A lone tryptophan sits on a loop of this target, a Rieske domain-containing protein, beside short strands and an arginine-rich tail. Together they form the site for a 70-residue minibinder.

Target sequence: MKLLTEDADLRCAHELGKVSVDASQGWVRVEGRRVLVARDPERCTISGCPNYGPTIKPCTTTLAVRTGYSALVRIDGHRICLDTVIGLTDGTPPGTVQYQVRDSGQHFVRQRRA

Starting binder: DNQKEMLKKLNKILKNPSDKDETFNFKLKKSKASIVVKKGIVYIYIDGKVIFYIIKREGVTYELNELELQ

Co-folded model of the target and the binder:
Amino acid sequence: MKLLTEDADLRCAHELGKVSVDASQGWVRVEGRRVLVARDPERCTISGCPNYGPTIKPCTTTLAVRTGYSALVRIDGHRICLDTVIGLTDGTPPGTVQYQVRDSGQHFVRQRRA
Amino acid sequence: DNQKEMLKKLNKILKNPSDKDETFNFKLKKSKASIVVKKGIVYIYIDGKVIFYIIKREGVTYELNELELQ
Repeated sequence: MKLLTEDADLRCAHELGKVSVDASQGWVRVEGRRVLVARDPERCTISGCPNYGPTIKPCTTTLAVRTGYSALVRIDGHRICLDTVIGLTDGTPPGTVQYQVRDSGQHFVRQRRA
Repeated sequence: DNQKEMLKKLNKILKNPSDKDETFNFKLKKSKASIVVKKGIVYIYIDGKVIFYIIKREGVTYELNELELQ
């Protein structure tokens, strides 16, 4: 499982919605990029989701992460994000549309199995 | 395991309040690694390239023992 950096590629289930993620900590970096910690993927803007219509809200915001926060690795008490991160979007149908990691943003640092 | 020894050293450096400049060298399976402490920054070099670094701050904790470097 690879840790995520601020260069991570997170996408909605419709594949074209790209999550604008920002790192909340600046102490730990991989290749100069800040490592993502718990809540960093949450409440982010999603841009480019094509799934809209008269009764269809496109994915525009990430909601809470369901899984993918490390149980083993912490920065200042905050769990790191792993490439297993999955959460829900605000897209239609409510409570069903996921976002997930397409690319971790780095390939040098990983966690052992949790 | 030389990587485990390197990570043990990293954790010890991060827990130590001293910002003393130091360098530690390790031989990994396929590479040479170094931990370089300079002006409160902890750099990890793999084959002369900075791969990973940590800005050491008072009151900030790091629990990084379960990481692996490639």

Every structure and outcome described here is computed, and none is measured. Each candidate makes one swap in the parent sequence, the best design so far, and the swap is carried forward only if the candidate ranks better.

## Lysine at 67

What does L67K do in the binder's tail? The candidate ranks far worse. Leucine rests against the target's L3, V73 and V109, whereas the lysine version cannot be placed reliably. This greasy patch probably tolerates a charge poorly.

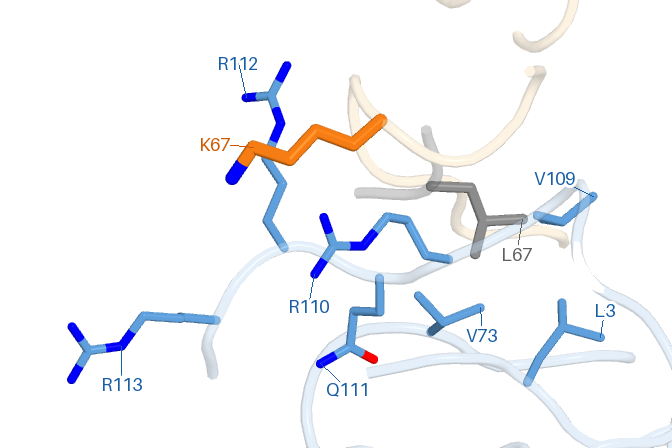
L67K overlaid on the parent's pose, with the old side chain gray, the new one orange and target residues, including L3, V73 and V109, blue. In every panel, a dashed line is a polar contact in that particular model; the text counts only contacts that most of the models share.

## Leucine at 68

How does E68L fare next door? It ranks about the same. Leucine gives up a salt bridge to the target's R112, but keeps the backbone hydrogen bond to R110 and lies against both arginines, which may compensate.

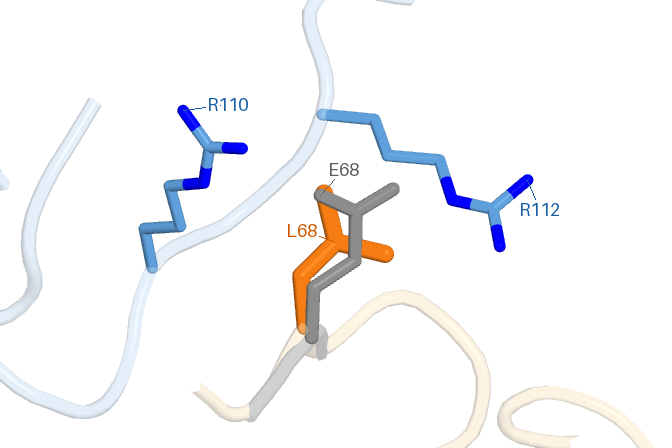
E68L beside the target's R110 and R112.

## Tyrosine at 54

What follows from I54Y, on the binder's fourth strand? This one ranks worse. Isoleucine touches the target's V28, and with tyrosine no dependable pose emerges. The longer ring may not fit.

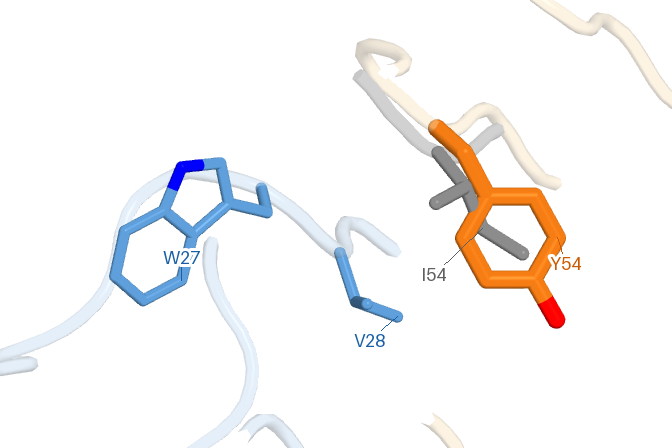
I54Y with the target's W27 and V28.

## Valine at 66

How does the binder's tail take E66V? The design ranks worse. Valine still meets the target's L72, and both it and binder L67 pick up the target's Q111. However, the backbone hydrogen bond to R112 disappears, perhaps outweighing the added packing.

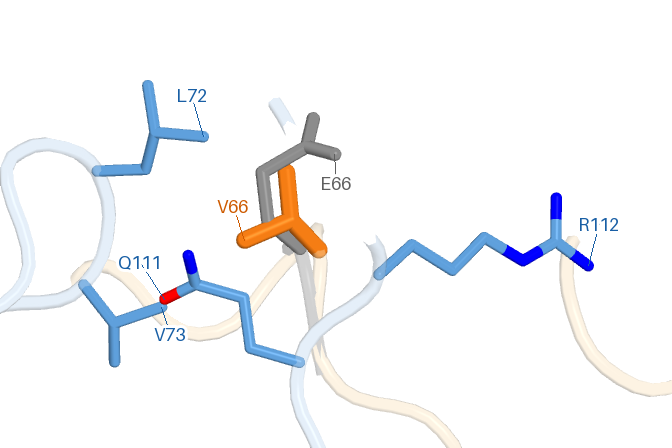
E66V among the target's L72, V73, Q111 and R112.

## Arginine at 51

Does I51R, on the fourth strand, change the ranking? Hardly at all. Arginine preserves the backbone bond to the target's E31 and the contact with F108. It also forms a salt bridge with E31, to no evident advantage.

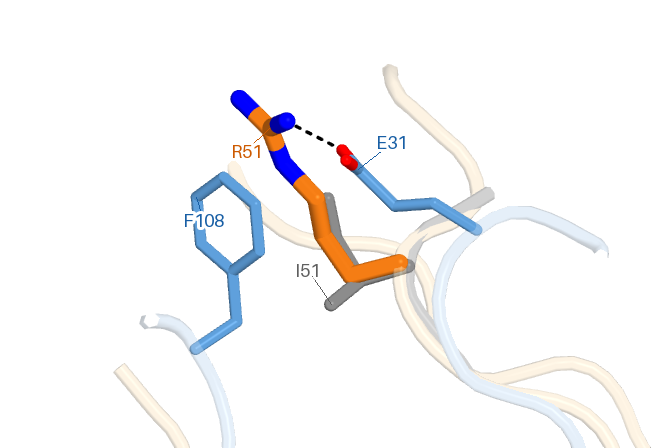
I51R near the target's E31 and F108.

## Phenylalanine at 55

What about I55F, farther along that strand? It ranks level with the parent sequence. Both residues lie against the target's W27 and bond to its backbone. The ring also reaches R29, and binder Y53 now touches the target's E31, but neither addition seems to matter.

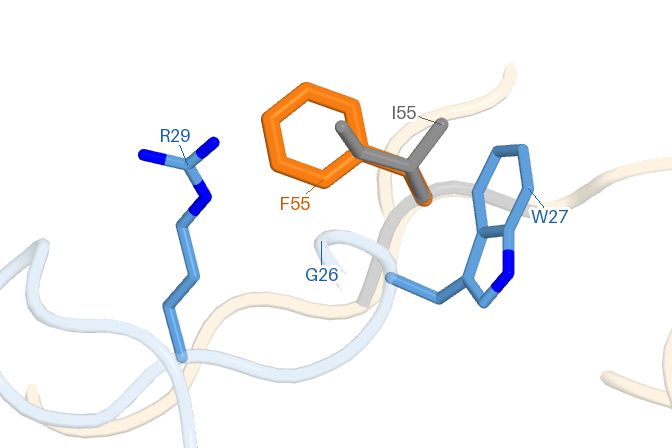
I55F with the target's G26, W27 and R29.

## Valine at 70

How does Q70V play out at the binder's tip? The ranking holds steady. Valine retains the backbone bond to the target's F108 and the packing against F108 and R110, while binder E68 gains a salt bridge to that arginine. Glutamine's amide appears dispensable.

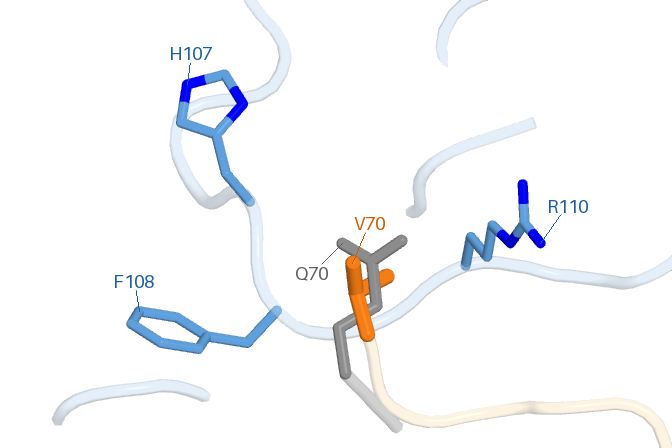
Q70V beside the target's H107, F108 and R110.

## Glutamate at 53

What happens with Y53E, in the fourth strand? The candidate ranks far better and becomes the parent sequence. Tyrosine lies against the target's R29 and G32 and makes a side-chain hydrogen bond to R29. Glutamate keeps only the backbone bond to R29, and binder F52 also loses touch with that arginine.

These losses do not explain the gain. A negative charge may suit the arginine-rich surroundings, although no salt bridge appears here.

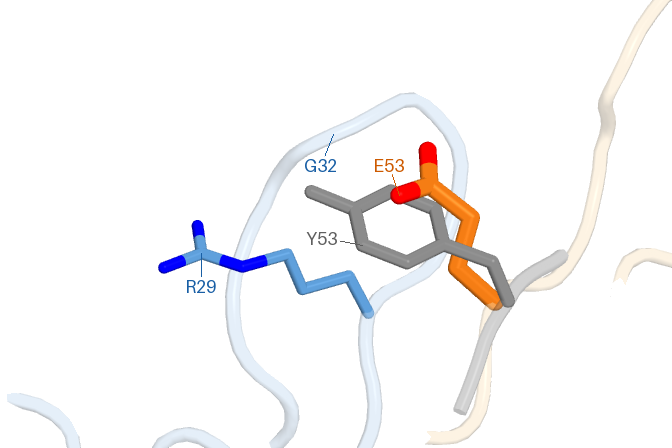
Y53E with the target's R29 and G32.

## Tyrosine at 63

Where does E63Y, on the binder's fifth strand, land? It ranks far worse. Glutamate pairs with the backbone of the target's R74 and rests against that residue. With tyrosine the binder shifts, this position pairs with the target's R110 instead, and binder E66 and E68 lose contacts with R112. Glutamate may help keep the strands aligned.

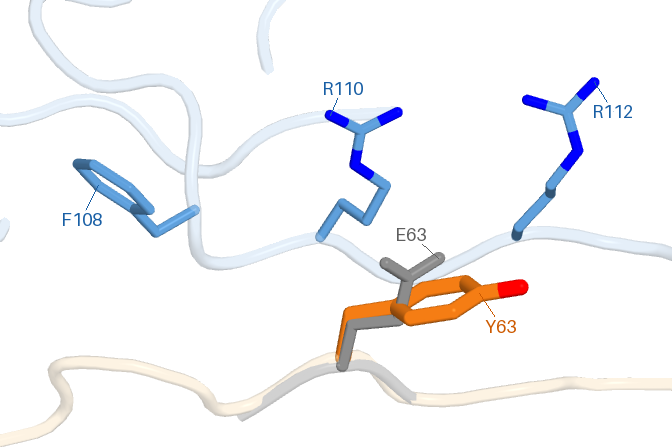
E63Y near the target's F108, R110 and R112, with the parent overlaid on the new pose.

## Phenylalanine at 64

And L64F, one step along? It ranks better, so the swap is kept. Leucine only grazes the target's V73, R74 and I75, while phenylalanine settles against V73. Binder N65 gains packing and a backbone bond with the target's L72, and binder E66 reaches R113. The larger side chain plausibly fills a gap and seats the following loop.

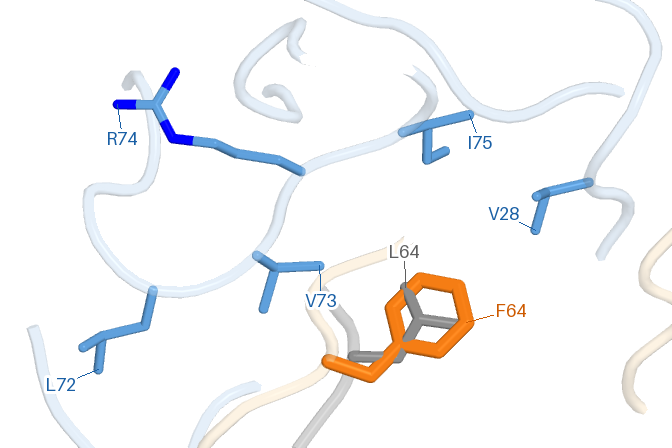
L64F among the target's V28, L72, V73, R74 and I75.

## Glutamate at 67

How does a negative charge, L67E, fare in the binder's tail? The result is far worse. In this parent, leucine contacts the target's V73, V109 and Q111, and glutamate leaves the binder without a trustworthy pose. Both charges now fare badly here, which points to a need for nonpolar packing.

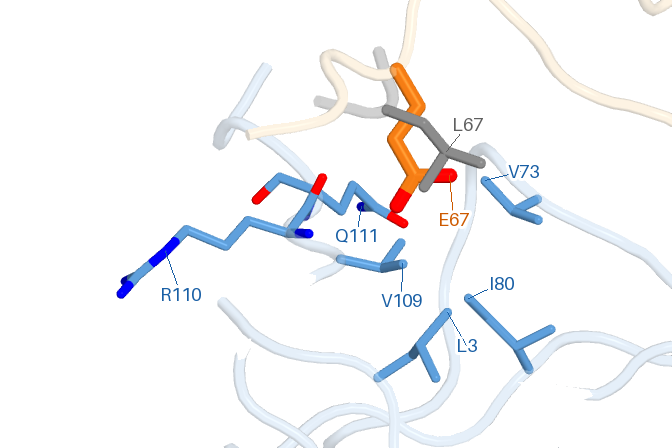
L67E with target residues including L3, V73, V109 and Q111.

## Methionine at 52

What does F52M do to the fourth strand? The design ranks better, and methionine joins the parent sequence. Phenylalanine touches the target's V28, V30 and V109, whereas methionine touches just V109. A flexible chain might fit with less strain, but the contacts alone do not account for the improvement.

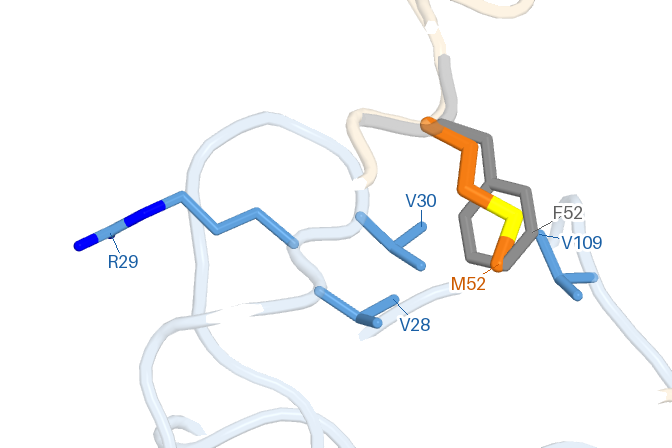
F52M near the target's V28, R29, V30 and V109.

## Leucine at 57

Does R57L matter in the loop between the binder's fourth and fifth strands? The ranking barely moves. Arginine leans on the target's W27, while leucine finds no lasting partner. Binder Y62 also leaves W27, and binder M52 leaves V109, but binder K56 moves against the tryptophan and may offset the losses.

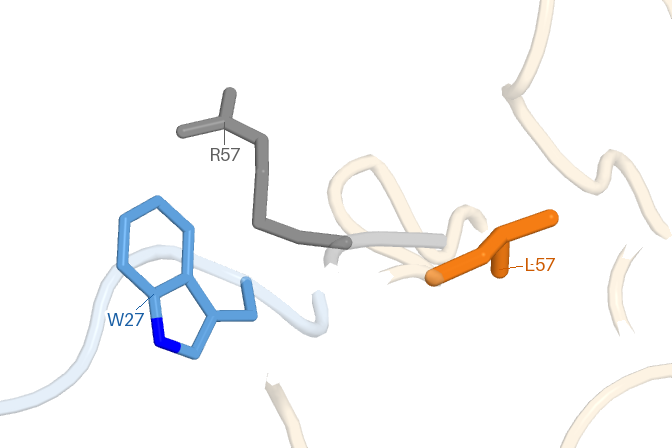
R57L beside the target's W27.

## Tryptophan at 62

How does the fifth strand respond to Y62W? This candidate ranks worse. Tyrosine nestles against the target's W27, V28 and I75, but tryptophan holds no consistent contact. The pose changes, and binder M52 and L67 both lose the target's V109. The double ring is probably too bulky.

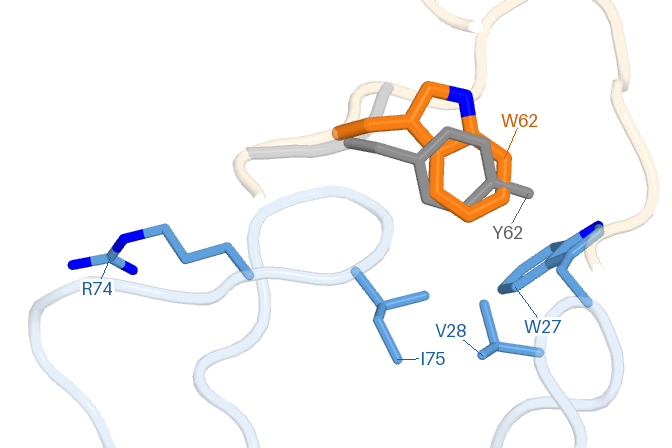
Y62W with the target's W27, V28, R74 and I75.

## Glutamate at 70

What comes of Q70E at the binder's tip? It ranks much like its parent. The backbone bond to the target's F108 stays, and a hydrogen bond to R110 becomes a salt bridge. At a chain end, competition from water may leave little to choose between them.

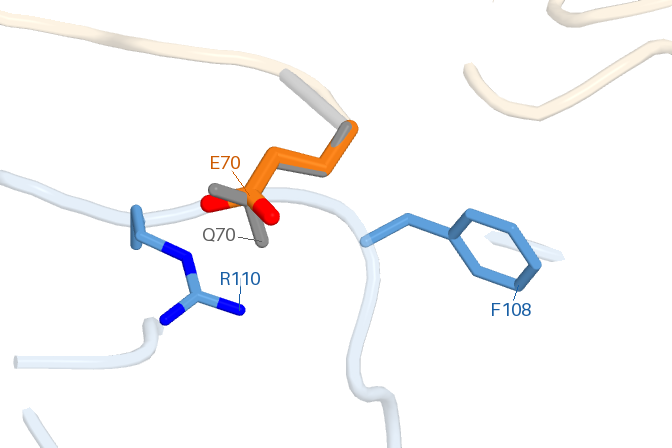
Q70E near the target's F108 and R110.

## Lysine at 57

Does R57K make a difference in the binder's loop? The ranking is essentially unchanged. Lysine lies against the target's W27 as arginine does, consistent with their shared length and charge. Given the leucine result, this position looks permissive.

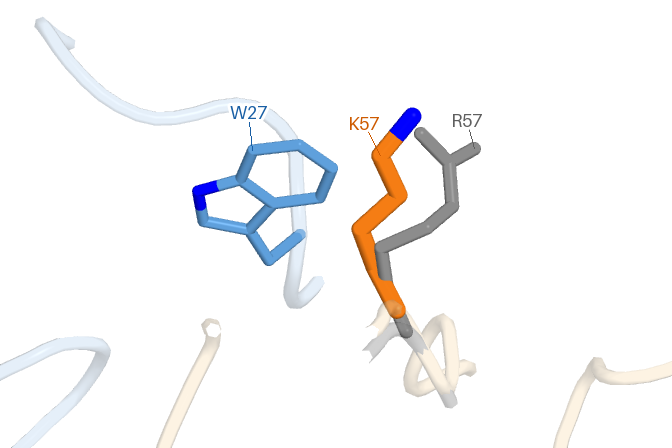
R57K next to the target's W27.

## Asparagine at 64

What is the effect of F64N on the fifth strand? The design ranks far worse. Phenylalanine's contact with the target's V73 vanishes, and asparagine finds no stable replacement. Binder R57 and V60 leave the target's W27, binder M52 moves from V109 to V30, and binder I44 and I46 meet F108. A small polar residue seems unable to anchor this strand.

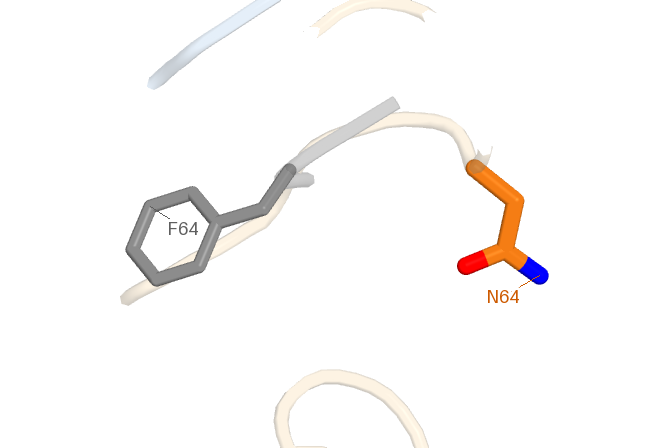
F64N, with the parent overlaid on the new pose.

## Aspartate at 66

How does E66D compare in the binder's tail? It comes out about even. Aspartate keeps glutamate's contacts with the target's L72, Q111 and R112, including a hydrogen bond to the R112 backbone, and adds packing and a similar bond with R113. Either acid can accept such bonds, which valine's side chain cannot.

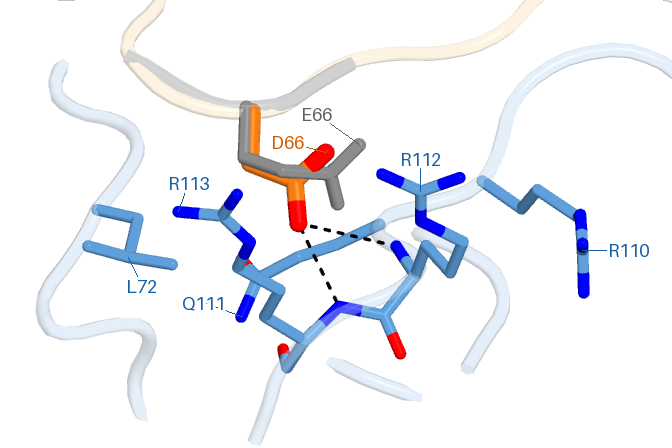
E66D among the target's L72, R110, Q111, R112 and R113.

## Aspartate at 53

What does E53D bring to the fourth strand? It ties, roughly, with the parent sequence. The backbone bond to the target's R29 remains, now joined by packing and a salt bridge, while binder M52 loses the target's V109. The two acids ranking alike suggests that charge matters more than a particular ion pair.

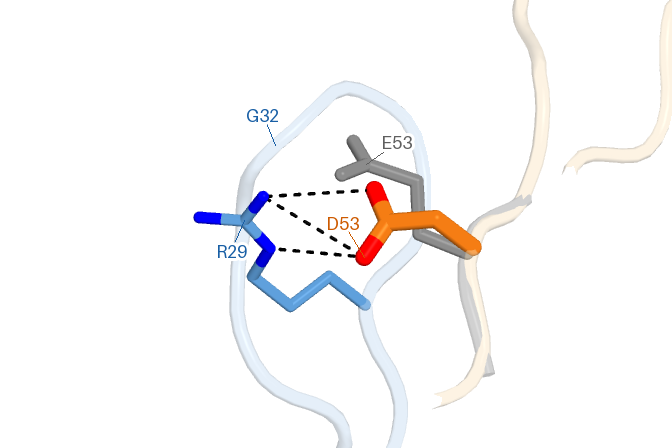
E53D with the target's R29 and G32.

## What this target wants

The best design carries Y53E, L64F and F52M. It ranks far better than the start, and its interface is predicted with confidence.

Its sequence: DNQKEMLKKLNKILKNPSDKDETFNFKLKKSKASIVVKKGIVYIYIDGKVIMEIIKREGVTYEFNELELQ

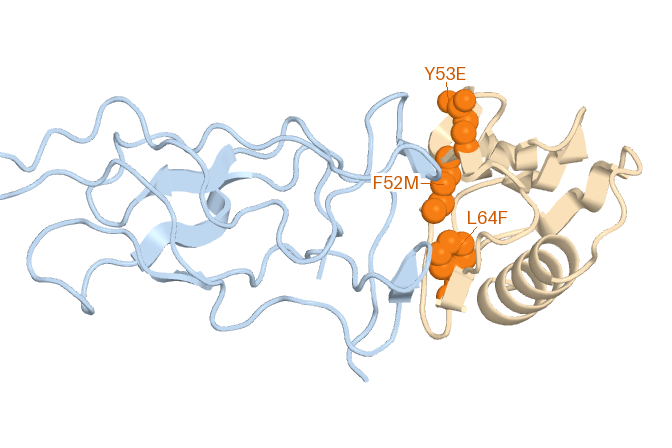
The whole final complex, with the target pale blue, the binder pale orange and the side chains that differ from the start as orange spheres.

The predictions favor a binder that pairs with the target's backbone along several stretches. Binder positions 51, 53 and 55 bond to the target's E31, R29 and W27. Positions 61, 63 and 65 follow its D76, R74 and L72, while 68 and 70 meet its R110 and F108.

On that frame, they favor well-sized hydrophobic side chains. These are binder L67 against the target's V73 and V109, F64 against V73, I54 against V28, and Y62 against W27, V28 and I75, with methionine preferred to phenylalanine at 52. Either acid suits binder positions 53 and 66, and glutamate is strongly preferred to tyrosine at 63.

The modelled results argue against a charge at binder position 67, a small polar residue at 64, valine at 66 and bulkier aromatics at 54 or 62. Positions 51, 55, 57, 68 and 70 tolerate the swaps tried, and an extra salt bridge, wherever one appears, leaves the ranking about where it was.